Mutations in a minibinder against a Flavobacterium DUF4252 domain-containing protein

Target, the DUF4252 domain-containing protein: MKTLFSIVVSFLFLAAQELPDVRERYHSASKTKQNAEQFYQLVAKYNGDNKTVLAYKGAGISLKSKFEPDRKLKRDFFIEGVKLVENAVKKEPNNVEIRLIRLSIQENTPKLLKYKANIDEDKKVIVTAYEKQSGDLKEIIQRYVKQSKVFTDKEKQLILK

Starting minibinder, 87 residues: MSEEEIEELIDEAKEMIMALMFIIDKLEKILKEKGGEISEGEREAIRAIIKALDELTIELKEILRRLLRQLSRRGKNHSYSFFFFWL

Co-folded model of the target and the binder:
């Protein structure tokens, strides 16, 4: 019996495959122009309902600005990507992974772009909810926190035990 | 130089490069929108300033690359290569 159950299971499986690949590629996406382009290609065509994947898409678009030599396009890519991330935060404000994505952009954005206002807010959400997260997400949070300059030593101890 | 001093210089270079890009954008906007309202001598002075700022931006980006290589030799480049969105 081909059933609604089989269709639902297939859909959940496809969604799970996209997210693990996106998470893994995001780790090194800014490292080279090639990595950034590969990450963008992975996320660029995504138009589904998973707000976490949409946040990664926004981050990928914003990351294109790093390697864009034209100053107008550089600004346009950053603004476009940030809009997607902000929408994902608005839709799922308690989603720790989306908050981590925004924090990673804001921490690594020059002060003159005036996109650093939510660092403390996002840190609080991440730290408060850390222990309830899946093992995979905990590892992603730990990996970022190890190299972050915005988490205090006390917050790092709570997360990196 | 200590690793903390290198990291501070990297952060300062990033902010300086961003400030230069904003200044260049403003000067280019003046030429585009108000170029007919100023003399040719003034237009040439603005173009010369833009050129000098572009050259300074190139030199600062080279300094930034050298500083990033110093951190890489110490195994510290992950924070700056992993999430460095603008430069």
């Amino acid at each position: 019996m081909k059933t609604l159950f089989s269709i639902v299971v297939s859909f959940l499986f496809l969604a799970a495959q996209e997210l693990p690949d996106v998470r893994e590629r995001y780790h090194s996406a800014s490292k080279t122009k090639q990595n950034a382009e590969q990450f963008y290609q992975l996320v660029a065509k995504y138009n589904g309902d998973n707000k976490t994947v949409l946040a990664y898409k926004g981050a990928g678009i914003s990351l294109k600005s790093k390697f864009e030599p034209d100053r107008k396009l550089k600004r346009d890519f950053f603004i476009e990507g940030v809009k997607l991330v902000e929408n994902a935060v608005k839709k799922e404000p308690n989603n720790v992974e989306i908050r981590l994505i925004r924090l990673s952009i804001q921490e690594n954005t020059p002060k003159l772009l005036k996109y650093k206002a939510n660092i403390d807010e996002d840190k609080k959400v991440i730290v408060t909810a850390y222990e309830k997260q899946s093992g995979d997400l905990k590892e992603i949070i730990q990996r970022y926190v190890k190299q972050s300059k915005v988490f205090t030593d006390k917050e790092k101890q709570l997360i990196l035990k | 130089m200590s690793e903390e001093e290198i990291e501070e210089l990297i952060d300062e270079a990033k902010e300086m490069i961003m400030a230069l890009m904003f200044i260049i954008d403003k000067l280019e906007k003046i030429l585009k929108e108000k170029g007919g309202e100023i003399s040719e001598g003034e237009r040439e002075a603005i173009r010369a300033i833009i050129k000098a700022l572009d050259e300074l931006t190139i030199e600062l980006k080279e300094i930034l690359r050298r500083l990033l290589r110093q951190l890489s030799r110490r195994g510290k480049n992950h924070s700056y290569s992993f999430f460095f969105f603008w430069l």

The site on the target is mostly helical. It combines nonpolar residues (Y26, L63, F78, I105, P110, L112, L113) with polar ones (S30, S104, N108) and a basic stretch (K66, R71, K72, K74, R75). Initially, the binder's first helix lies against target P110 to L113, and binder D25, E28 and D54 form salt bridges with target R71. The binder's C-terminal loop presents an aromatic run, F82 to W86. All structures and binding effects here are a prediction model's plausible estimates, and none has been measured.

The first design carries M18V, in the first helix, and the modelled interaction gets stronger. Valine touches target P110, L112 and L113 just as methionine does, so a compact side chain appears sufficient for this nonpolar patch. Binder D11 loses its salt bridge to target K149, and binder F85 its backbone hydrogen bonds to target S65 and K66, so the contacts do not explain the gain. M18V is carried forward.

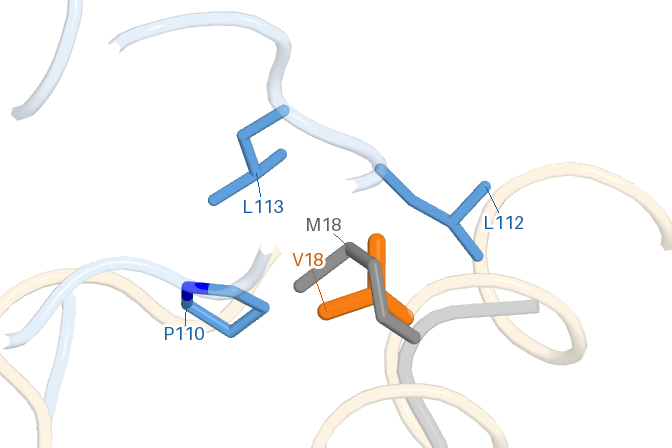
M18V beside target P110, L112 and L113, with the old side chain gray, the new one orange and target residues blue. Dashes in these pictures mark polar contacts in a single prediction; the text goes by what most predictions agree on, which may be fewer bonds.

Adding F83K and F85I in the loop makes the modelled interaction much weaker. In the best design so far, F83 only grazes target L63, K66 and N108, while F85 rests against target S65, R75, F78 and L113. The variant cannot be placed reliably, and the two effects cannot be separated. Neither mutation is kept.

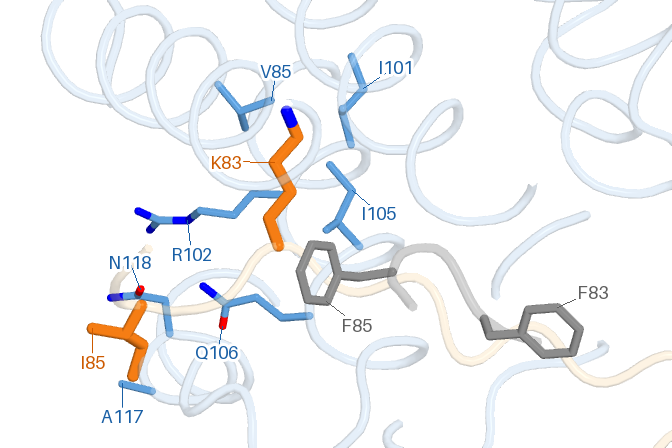
F83K and F85I overlaid on the earlier pose, near target I101, R102, I105 and Q106.

With E28S and F83V, the modelled interaction also weakens sharply. Serine removes the helix charge that pairs with target R71, and valine removes an aromatic ring from the loop. Either loss could matter, but there is no dependable pose to examine, and both mutations are dropped.

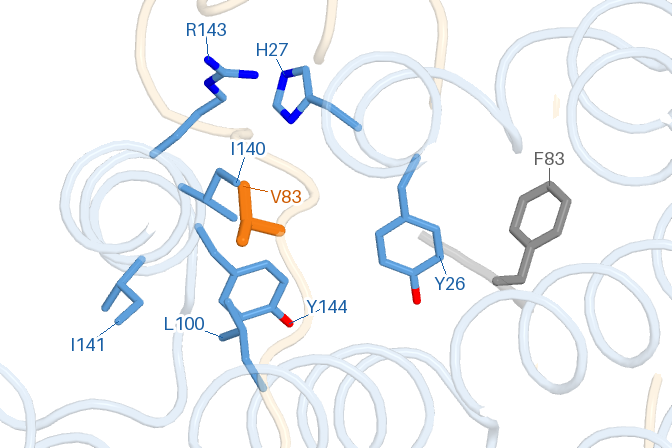
F83V overlaid on the earlier pose, near target Y26, H27, R143 and Y144.

The pair D25M and N77T leaves the modelled interaction about the same. In the helix, M25 trades the salt bridge with target R71 for packing against R71 and R75. In the loop, T77 gives up a faint contact with target Q147. The salt bridge seems replaceable, but the M18V design remains the best so far.

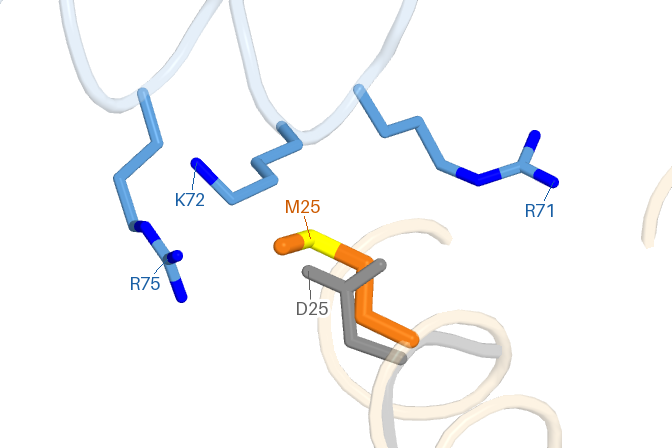
D25M with target R71, K72 and R75.

K29D, in the first helix, makes no appreciable difference to the modelled interaction. Neither side chain keeps in contact with the target, which probably explains why reversing the charge is tolerated. It is not retained.

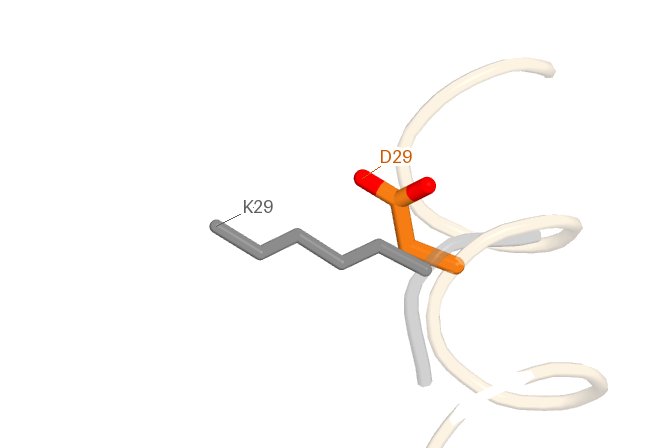
K29D, with no target residue near enough to draw.

The modelled interaction gets weaker with E15N, in the same helix. E15 lies along target P110 and K111 and hydrogen bonds to the backbone of K111 and L112. Asparagine preserves that bonding but leans on L112 instead, and binder F22 loses its own contact with that leucine. Glutamate's reach or charge may suit this backbone better, and it stays.

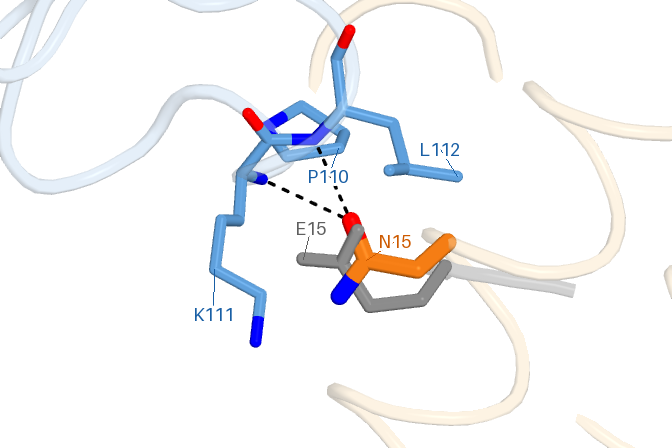
E15N with target P110, K111 and L112.

E15K weakens the modelled interaction greatly and is also discarded. No reliable pose emerges, so the explanation rests on chemistry. Lysine cannot accept hydrogen bonds from backbone amides as glutamate can, and it would bring a positive charge close to target K111.

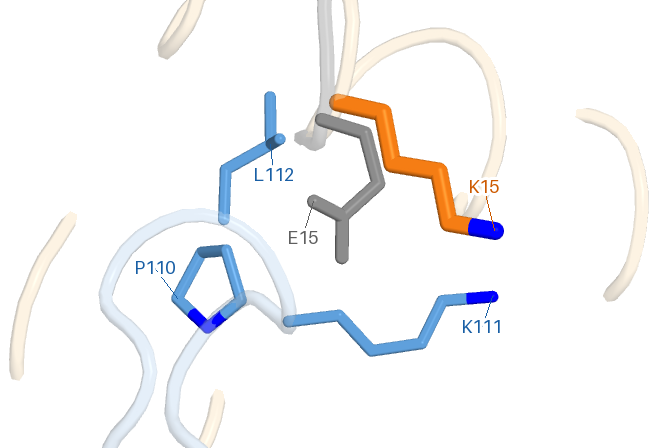
E15K overlaid on the earlier pose, with target P110, K111 and L112.

Combining D25L and W86F strengthens the modelled interaction. In the helix, L25 replaces the salt bridge with packing against target R71, K72 and R75, whose long side chains offer nonpolar surface as well as charge. In the loop, W86 contacts only target K74, whereas F86 keeps the backbone hydrogen bond there and also reaches S65, R75, F78 and L113. The smaller ring may fit better, although neither mutation can be credited alone. Both join M18V in the best design so far.

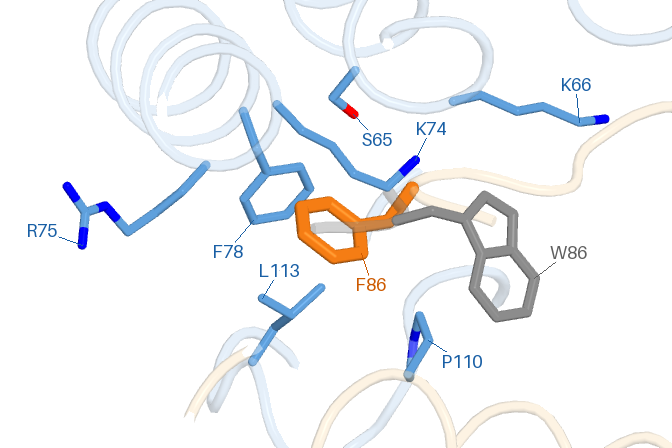
W86F among target S65, K74, R75, F78 and L113.

On this background, F83K alone gives a weaker modelled interaction. F83 now sits against target Y26, S104, N108 and Y144, with its backbone hydrogen bonded to S30. Lysine merely brushes target S30, K66, N108 and Q147, suggesting that a flexible, charged chain cannot replace the ring's packing. F83 is retained.

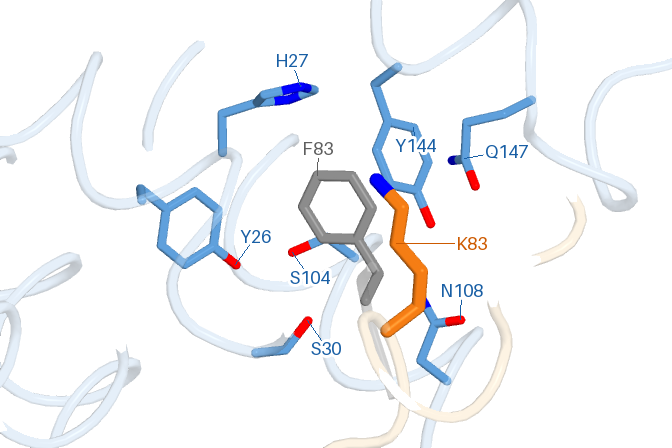
F83K with target Y26, S30, S104, N108 and Y144.

E15N, applied to the same background, again weakens the modelled interaction and is left out. The hydrogen bonds to the target backbone survive, but the residue's packing moves from target P110 and K111 to L112. New contacts from binder K14 and L87 to target P110, and from binder V18 to target L113, apparently do not compensate.

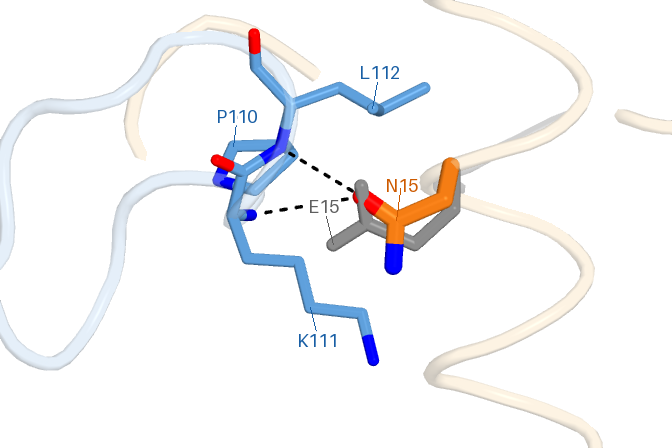
E15N beside target P110, K111 and L112.

The loop mutation F82N yields a stronger modelled interaction. The position gives up packing against target H27 and S28, keeps its backbone hydrogen bond to S30 and gains another to K66. Nearby, binder S79 and Y80 reach target R143, and Y80 also meets target H27, while binder F83 loses its hydrogen bond to target S30 and its contact with Y144. The benefit may come from the loop settling differently. F82N is carried forward.

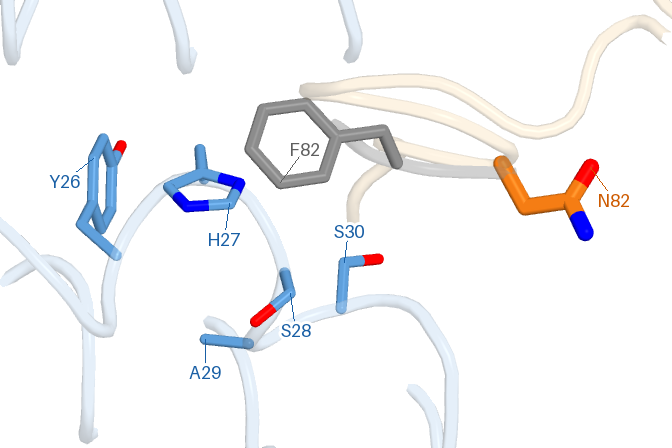
F82N with target H27, S28 and S30.

When F83K is added to the design containing N82, the modelled interaction becomes much weaker. The ring's contacts with target Y26, H27, S30, S104 and N108 shrink to a glancing touch on N108. Binder S79 and Y80 also lose their newly gained contacts, suggesting that F83 helps hold the neighboring loop in place. The mutation is rejected.

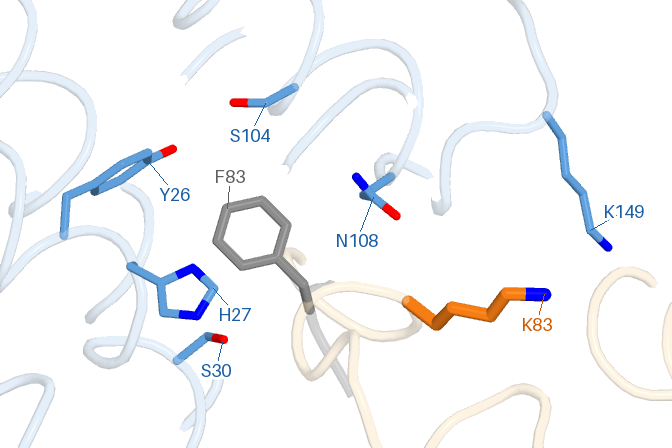
F83K among target Y26, H27, S30, S104 and N108.

Pairing F83K with L87V also produces a far weaker modelled interaction. The pose shifts, and K83 hydrogen bonds through its backbone to target S30 but lies against the like-charged K31. At the binder's terminus, V87 packs against target K74, F78, P110 and L113, where leucine makes only marginal contact. This extra packing seems unable to offset the missing ring, and neither mutation is kept.

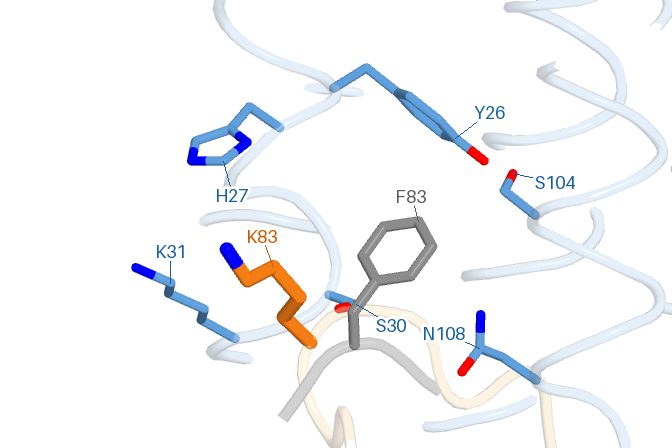
F83K with target Y26, S30, K31 and N108.

F83K with F85I, now made on the N82 background, weakens the modelled interaction severely. K83 touches target N108 and hydrogen bonds to Q147, leaving Y26 and H27 behind. I85 keeps the backbone hydrogen bond to target N108 but exchanges S62, L63 and I105 for F78. F83K alone already causes a large loss, so the share due to F85I is unclear. The pair is dropped.

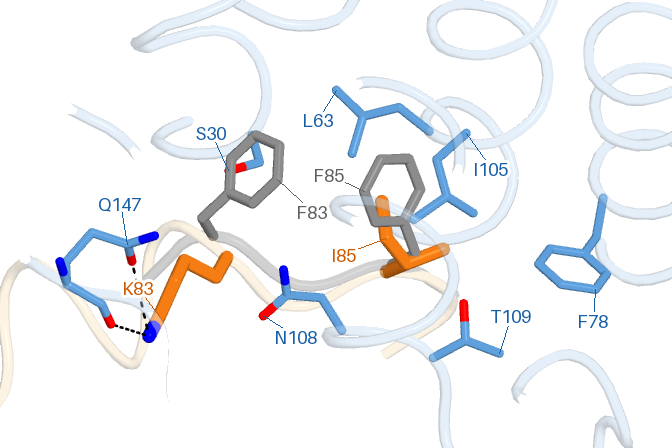
F83K and F85I with target L63, F78, I105, N108 and Q147.

By itself, F85I makes the modelled interaction weaker. F85 lies against target S62, L63, I105 and N108. Isoleucine loses S62, adds target F78 and T109, and keeps the backbone bond to N108, while binder F84 loses its backbone bond to target S30. A branched side chain may seat the loop less well than a flat ring, and F85 stays.

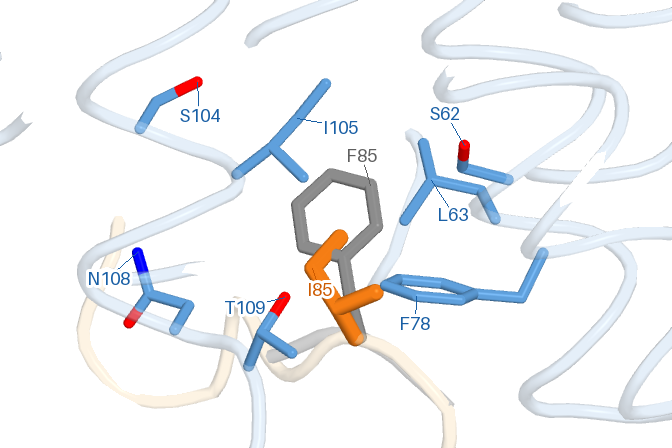
F85I among target S62, L63, F78, I105 and N108.

A weaker modelled interaction also follows F85M, which is not adopted. Methionine keeps the phenylalanine's partners and adds target T109, so the local contacts do not explain the loss. However, binder S79 and Y80 let go of target R143, and binder N82 loses its bond to target K66. As with isoleucine, hydrophobicity without the ring's shape appears insufficient.

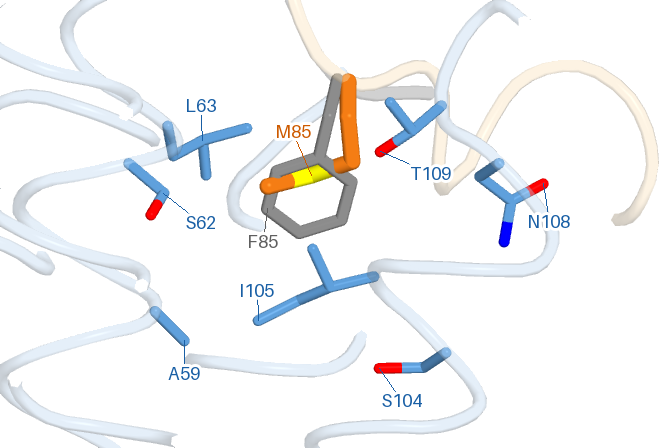
F85M among target S62, L63, I105, N108 and T109.

The best design overall carries M18V, D25L, F82N and W86F. Its modelled interaction is much stronger than that of the starting design, and its interface is predicted with confidence.

Final sequence: MSEEEIEELIDEAKEMIVALMFIILKLEKILKEKGGEISEGEREAIRAIIKALDELTIELKEILRRLLRQLSRRGKNHSYSNFFFFL

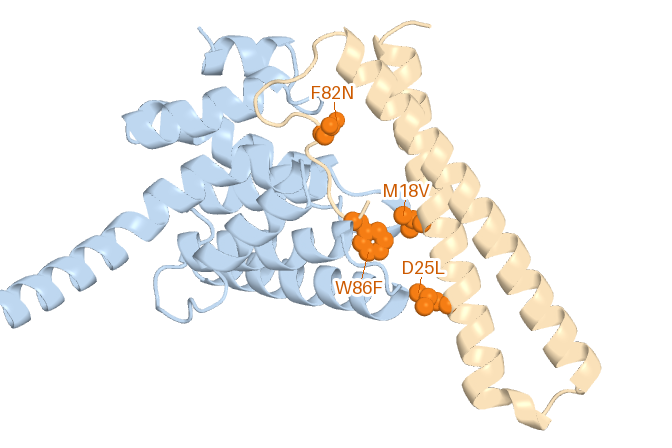
The whole final complex, with the target pale blue, the binder pale orange and the mutated side chains as orange spheres.

Against this target, the predictions favor a binder that engages through both a helix and an aromatic loop. On the helix, they favor glutamate at 15 for the backbone of target K111 and L112, and a compact nonpolar residue at 18 beside target P110 and L112. Binder E28 and D54 pair with target R71, while position 25 can be hydrophobic. In the loop, they favor phenylalanine at 83 against target Y26, S104 and N108, phenylalanine at 85 against target L63 and I105, and the smaller, polar asparagine at 82. Phenylalanine at 86 and leucine at 25 are supported only as a pair. The predictions argue against lysine at 83, asparagine or lysine at 15, and isoleucine or methionine in place of the ring at 85.